Engineer: The target is thiamine-phosphate synthase from Bacteroidota: MIEKLQFITQQNEKFTHLTAMEAALKAGVKWVQLRVKDQSADVVTDHAFKAMQLCDEYGAKLIINDYPLIAKETGAAGVHLGKDDVTVDQARKILGPDKIIGGTANTVQDIIGHERNGADYIGLGPFRFTTTKKKLSPVLGLEGYRQILKECTKRGIRVPIIAIGGIEIIDIPSLLGAGVYGIAASSLIIRNDISNTIKTINEILKVEKHYA

The starting minibinder is: SEEEEDLAAWEKLDEPELVEVYFKLMDAARSYRPGTPEAERAMRRYRLFRKYYRKRYGRPVQEILLR

Predicted structure:
């Protein structure tokens, strides 16, 4: 049971991971990924306990980036796994059947692998160039999304696809038209007015769903 | 101090007993609302235990969660 908008934390001059998270939660986000890079597992664990308490206060689901054991330790809703992390099936053994496990994908073959291993969602990207990640896979663009999602449909793949990587508000309707379930955003949200940006994104995401 | 008392008590315990302490402290760290004195105390004790266990056994106590 995932949402159509995932906020992924980062730090900048104005926000820590936790202050950015709290602002997004106040603005109505219900699905948050704690993404703390270049820190020890102990530092990530301390952030995760505090993030879990914030998410509980606002009734939101917390996803831990990279670390299934930290998700288990803190009681988080689940984990998101990159290509250098444990596999989805290994994370499932740690977390059990009721936790959310997401996987990073850049190709249709990545998506097939994650679905076979029991992922609950796919983070497909990058849509556009971004400096958020240190090591960036080739940019997909809108046409890349169309081709991958067309192939997923042909293969009967049903796992939700979340678009990620350099997405701007103007991109969202076209991505939804290509067949993504939702989006993940980080810099888009924190570099702008957090509340207004989240409200605008949610309005776009709701229009596609509620008039059918 | 509470820290000194905790460390002294834990030093008397064997590893199976310390594992029981770990789960009690972990549960407490998950149980209280943010910003309350209870939450702060629980998290402080949990951090202290993790550090203590790593120093005593040379590995993170969280590895127990894998078994």
């Amino acid at each position: 049971m995932i949402e159509k908008l995932q906020f992924i934390t980062q730090q900048n001059e104005k926000f820590t991971h936790l202050t950015a998270m709290e602002a997004a939660l106040k603005a109505g986000v219900k699905w948050v990924q704690l993404r703390v890079k270049d820190q020890s597992a102990d530092v990530v664990t301390d952030h995760a306990f505090k993030a879990m308490q914030l998410c509980d206060e606002y009734g939101a689901k917390l996803i831990i980036n990279d670390y299934p054991l930290i998700a288990k330790e803190t009681g988080a809703a689940g984990v998101h796994l990159g290509k250098d992390d444990v596999t989805v099936d290994q994370a499932r053994k740690i977390l059990g059947p009721d936790k959310i496990i997401g996987g990073t994908a850049n190709t249709v073959q990545d998506i097939i692998g994650h679905e076979r291993n029991g992922a609950d969602y796919i983070g497909l990207g990058p849509f556009r160039f971004t400096t958020t990640k240190k090591k960036l896979s080739p940019v997909l663009g809108l046409e890349g999304y169309r081709q991958i999602l067309k192939e997923c449909t042909k293969r009967g793949i049903r796992v939700p696809i979340i678009a990620i990587g350099g997405i701007e508000i103007i991109d969202i309707p076209s991505l939804l038209g290509a067949g993504v379930y939702g989006i993940a955003a980080s810099s888009l949200i924190i570099r702008n007015d957090i509340s207004n940006t989240i409200k605008t994104i949610n309005e776009i995401l709701k229009v596609e769903k509620h008039y059918a | 101090s509470e820290e000194e008392e905790d460390l002294a008590a834990w030093e008397k315990l064997d590893e199976p007993e310390l594992v029981e302490v770990y789960f009690k402290l972990m549960d407490a760290a998950r149980s209280y609302r943010p910003g309350t004195p209870e939450a702060e105390r629980a998290m402080r004790r949990y951090r202290l235990f993790r550090k203590y266990y790593r120093k005593r056994y040379g590995r993170p106590v969280q590895e127990i969660l894998l078994r």

Analyst: Every structure and outcome here is a computed prediction, not a laboratory measurement.

Engineer: The first step is M26R, R30Y and R47K. In binder helix 2, Met26 touches target Glu73 and Arg30 touches target Phe49; helix 3's Arg47 salt-bridges target Asp46. What happens to the interaction?

Analyst: It is predicted to loosen sharply, with no reliable pose. Three contacts change together, so no single swap takes the blame.

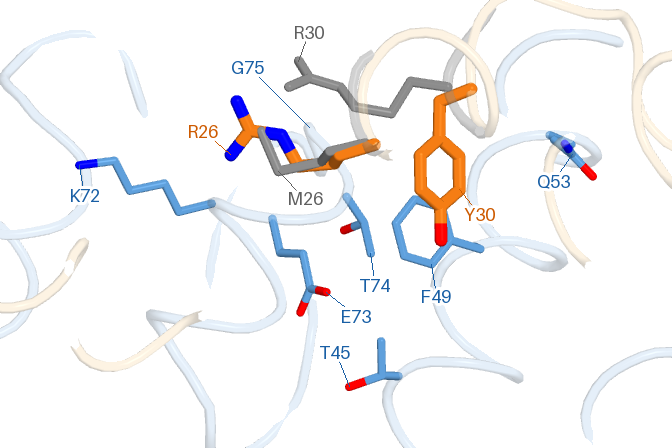
R30Y and M26R overlaid on the earlier pose near target Phe49 and Glu73, with old side chains gray, new ones orange and target residues blue. Here and below, any dashes link polar atoms that lie close in one sampled model; the discussion ignores those that don't recur across predictions.

Engineer: Are R30N, R54N and Q62K tolerated without losing affinity? Binder Arg30 meets target Phe49, helix 3's Arg54 has no steady partner, and helix 4's Gln62 hydrogen-bonds target Glu73.

Analyst: No, predicted affinity falls steeply, and the placement becomes uncertain. Asparagine may be too short to replace arginine against the ring.

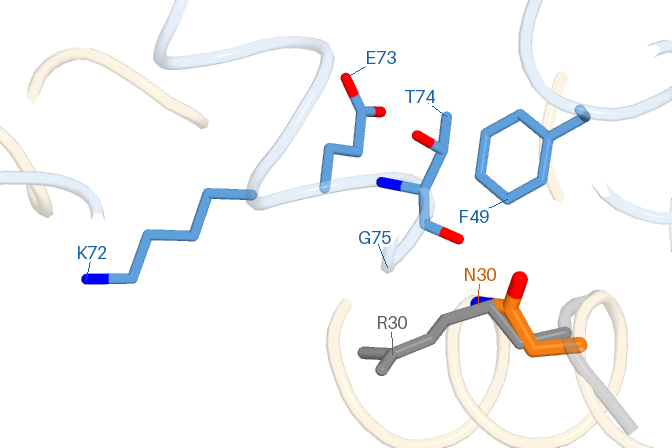
R30N overlaid on the earlier pose near target Phe49.

Engineer: Your verdict on M26E, P34H and R50Y? Binder Met26 touches target Glu73, loop residue Pro34 touches target Gln53, and helix 3's Arg50 pairs with target Asp46.

Analyst: A major hindrance to predicted binding, leaving no dependable pose. Adding negative charge and removing positive charge probably suits this acidic surface poorly.

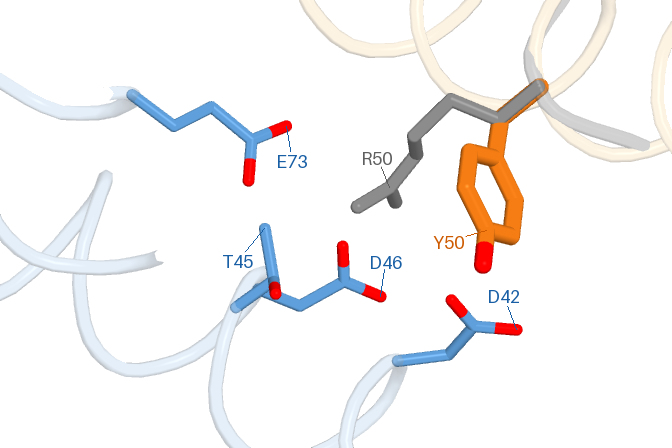
R50Y overlaid on the earlier pose near target Asp42 and Asp46.

Engineer: Helix 4's Leu66 rests against target Leu69 and Ile94. Does L66Y bind worse than the current lead?

Analyst: Yes, far worse in the prediction, with no settled placement. That hydrophobic patch may not accommodate a bulky ring with a polar tip.

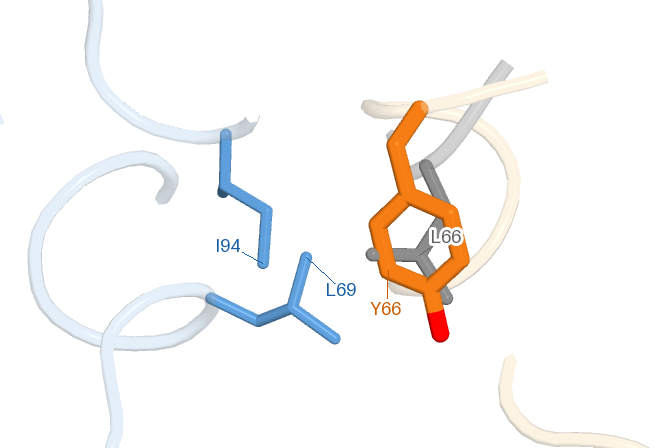
L66Y beside target Leu69 and Ile94.

Engineer: What do Y46H, R47E and L65N do? Helix 3's Tyr46 touches target Phe49 and hydrogen-bonds Glu73, binder Arg47 pairs with target Asp46, and helix 4's Leu65 covers target Leu69, Lys72 and Glu73.

Analyst: They greatly loosen the modelled interaction, and no clear pose emerges. Lost packing and repulsion from target Asp46 could both contribute.

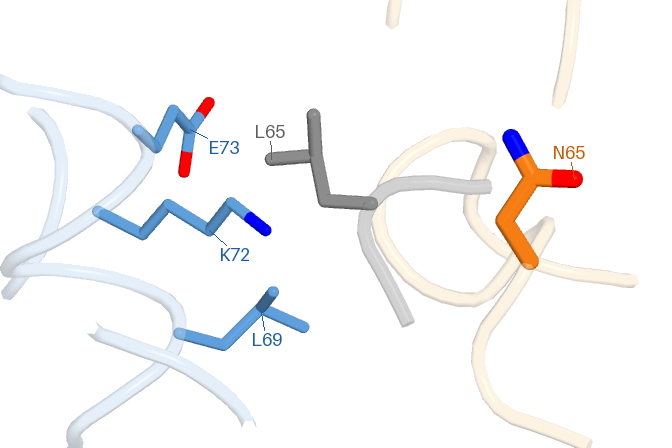
L65N overlaid on the earlier pose near target Leu69, Lys72 and Glu73.

Engineer: Binder Gln62 touches and hydrogen-bonds target Glu73. Is Q62V tolerated?

Analyst: Yes, with predicted affinity about unchanged. Valine keeps the packing without the hydrogen bond, suggesting that bond is dispensable. The starting design remains the current lead.

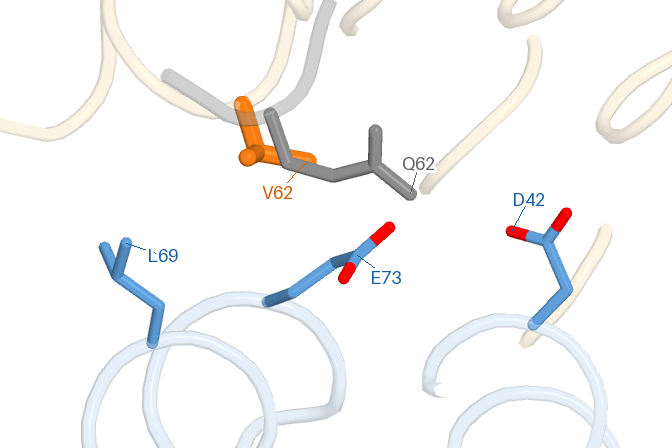
Q62V beside target Leu69 and Glu73.

Engineer: Are Y32A, P34V and M43F a help, a hindrance or neither? In the binder loop, Tyr32 grazes target Gln53 and Pro34 rests against it; helix 3's Met43 touches target Phe49.

Analyst: A large help to predicted binding, and this becomes the current lead. Binder Ala32 makes a backbone hydrogen bond to target Gln53, Val34 meets target Lys50 and Gln53, and Phe43 spans target Phe49 and Lys50. Binder Arg30 also gains a hydrogen bond to target Lys72's backbone. The loop may sit more snugly, though no swap can be credited alone.

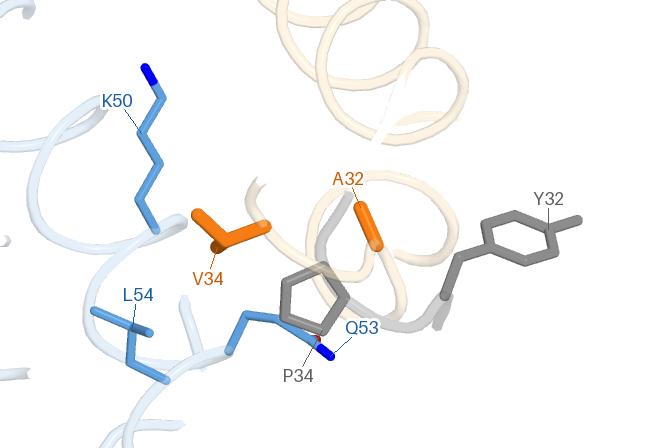
P34V and Y32A beside target Lys50 and Gln53.

Engineer: Is a variant with A29S, R33Y and L66Y worse than that lead? Helix 2's Ala29 touches target Phe49, binder loop residue Arg33 salt-bridges target Glu57, and Leu66 meets target Leu69 and Ile94.

Analyst: Yes, expected binding is much worse, with no trustworthy pose. L66Y was damaging alone and may suffice to explain it.

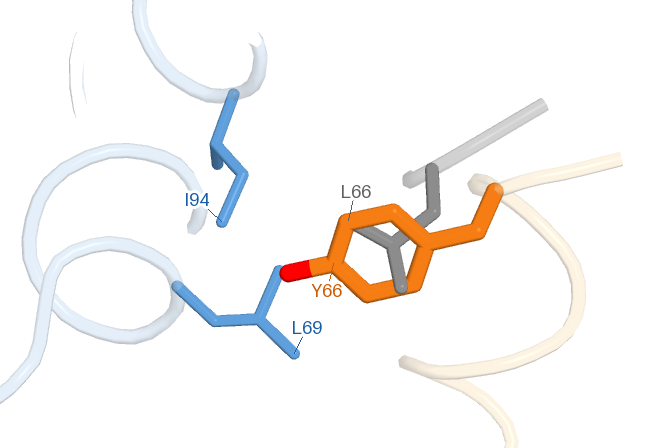
L66Y overlaid on the earlier pose near target Leu69 and Ile94.

Engineer: Binder Gln62 now touches target Leu69 as well as bonding to Glu73. Say what Q62V does here.

Analyst: Nothing notable; the predicted interaction holds. Valine touches both residues without the hydrogen bond. Binder Arg54 gains a salt bridge to target Asp42, while binder Leu65 leaves target Leu69. Packing again seems sufficient, but the swap isn't carried forward.

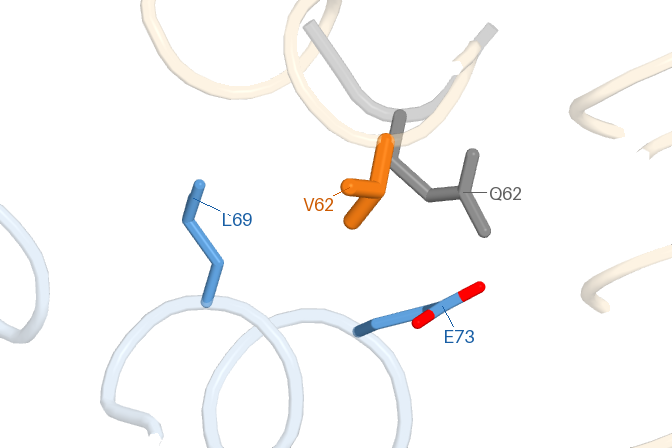
Q62V beside target Leu69 and Glu73.

Engineer: Helix 2's Tyr22 only brushes target Glu73. Is Y22N tolerated?

Analyst: No, much of the predicted affinity is lost, along with any definite pose. That faint contact doesn't explain it; perhaps the ring supports the binder's own fold.

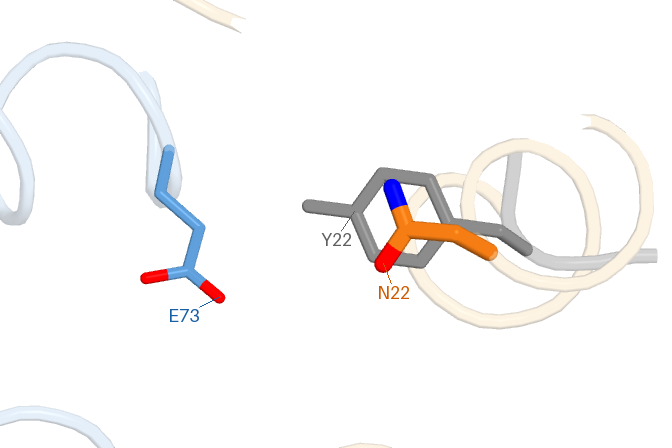
Y22N beside target Glu73.

Engineer: Your verdict on A29M, A32P and Q62Y? Binder Ala29 touches target Phe49, Ala32's backbone bonds to target Gln53, and Gln62 meets target Leu69 and Glu73.

Analyst: A severe hindrance to computed binding, with the placement unresolved. Larger side chains may crowd the interface, and proline may distort the loop.

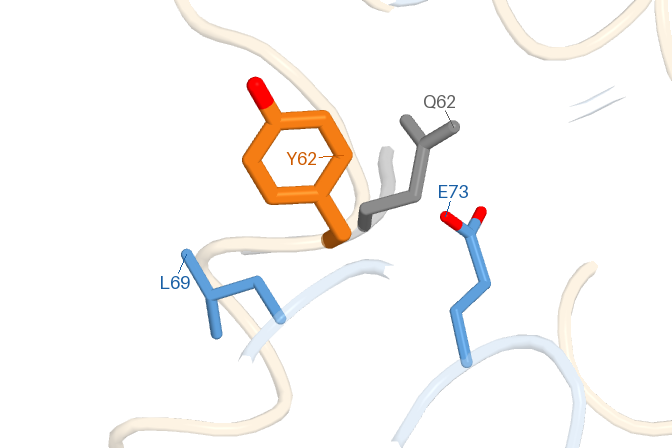
Q62Y beside target Leu69 and Glu73.

Engineer: Do R30A, R33Y and Y46N worsen binding? Binder Arg30 touches target Phe49 and Thr74 and bonds to the backbone of Lys72 and Glu73. Binder Arg33 pairs with target Glu57, and Tyr46 meets target Phe49 and Glu73.

Analyst: Yes, predicted binding is far worse, without a convincing pose. Shortening two side chains around target Phe49 plausibly strips away both packing and hydrogen bonds.

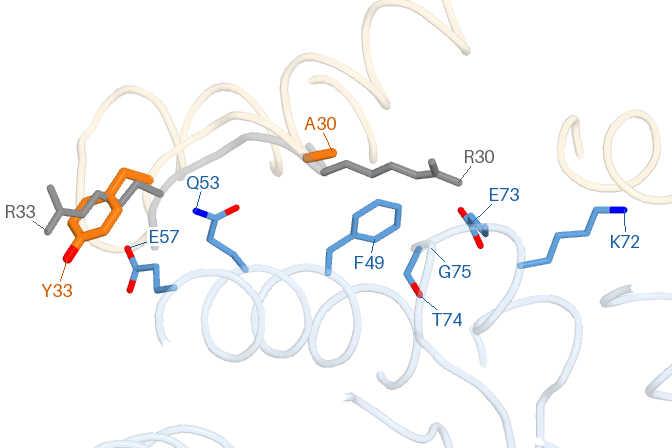
R30A and R33Y overlaid on the earlier pose near target Phe49, Glu57 and Glu73.

Engineer: Binder Met26 lies against target Phe49 and Glu73. What does M26I do?

Analyst: It tightens the predicted interaction greatly and joins the current lead. Isoleucine keeps only the Phe49 contact, while binder Tyr22 now touches and hydrogen-bonds target Glu73. Binder Val34 gains a backbone bond to target Gln53, though binder Arg47 loses its salt bridge and Leu65 its contact with target Leu69. The shorter, branched side chain may make room for Tyr22.

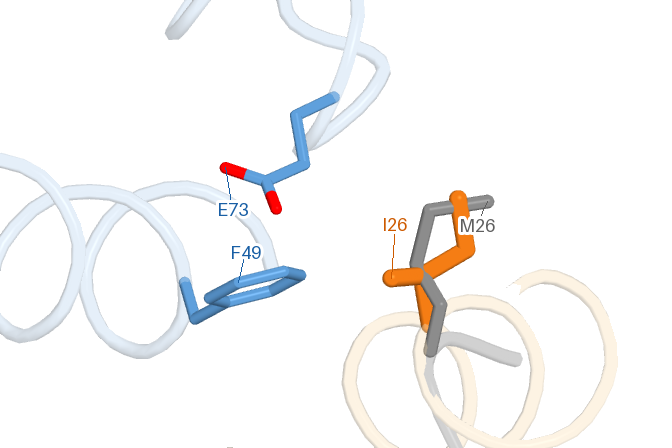
M26I beside target Phe49 and Glu73.

Engineer: Binder Tyr46 sits against target Thr45, Phe49 and Glu73, hydrogen-bonding the last. Is Y46M tolerated?

Analyst: No, modelled affinity drops heavily. Methionine merely skims target Phe49 and Glu73, and binder Ile26 shifts from the former to the latter. Binder Arg47 regains its salt bridge, but Arg50 loses packing against target Asp42. Tyrosine's combination of ring and hydroxyl likely matters here.

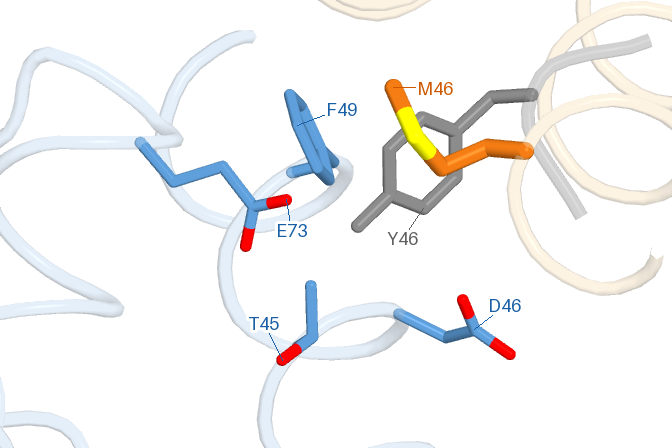
Y46M beside target Thr45, Phe49 and Glu73.

Engineer: Do R33K, R50G and L66M help, hinder or neither? Binder Arg33 now grazes target Gln53, Arg50 salt-bridges target Asp42 and Asp46, and Leu66 touches target Leu69 and Ile94.

Analyst: They strongly hinder predicted binding. Lysine still grazes Gln53, glycine has no steady contact, and methionine keeps only Leu69. Binder Arg54 loses its salt bridge and Val34 its backbone bond, although Arg47 pairs with target Asp46 again. Losing Arg50's charge pairing is a plausible cause, but isn't isolated.

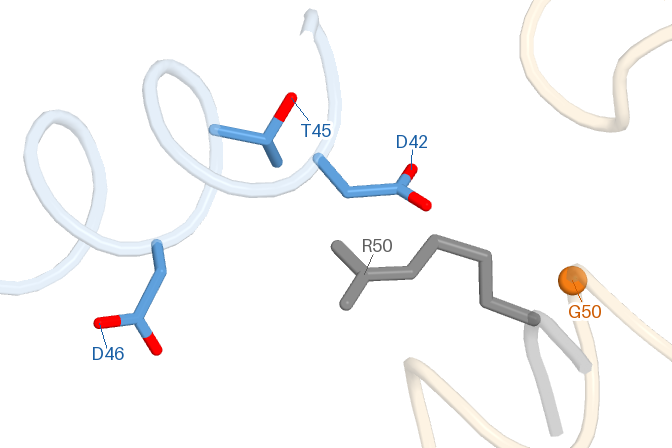
R50G beside target Asp42 and Asp46.

Engineer: Which design is best overall?

Analyst: The one carrying M26I, Y32A, P34V and M43F, with a confidently modelled interface and far better predicted binding than the start: SEEEEDLAAWEKLDEPELVEVYFKLIDAARSARVGTPEAERAFRRYRLFRKYYRKRYGRPVQEILLR

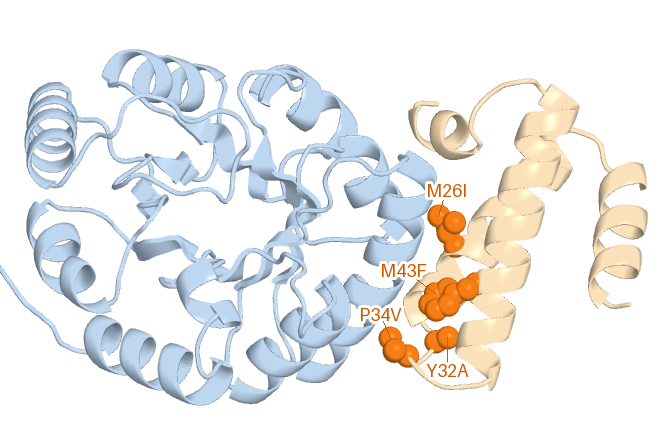
The final complex, with the target pale blue, the binder pale orange and side chains changed from the start as orange spheres.

Engineer: What does this target want from a binder?

Analyst: The predictions favor surrounding target Phe49 with binder Ile26, small Ala29, long Arg30 and aromatic Tyr46, while binder tyrosines 22 and 46 hydrogen-bond target Glu73. They favor binder Ala32, Val34 and Phe43, as a group, against target Lys50 and Gln53, and leucine at binder position 66 against target Leu69 and Ile94. Binder arginines 50 and 54 complement the target's Asp42 and Asp46 patch, and binder Leu65 covers target Lys72 and Glu73, though none is varied alone. Binder position 62 accepts glutamine or valine.

They disfavor replacing either tyrosine, or putting tyrosine at 66. Less certainly, since those swaps come in groups, they disfavor acidic residues at 26 or 47 and removing arginine from 30 or 50.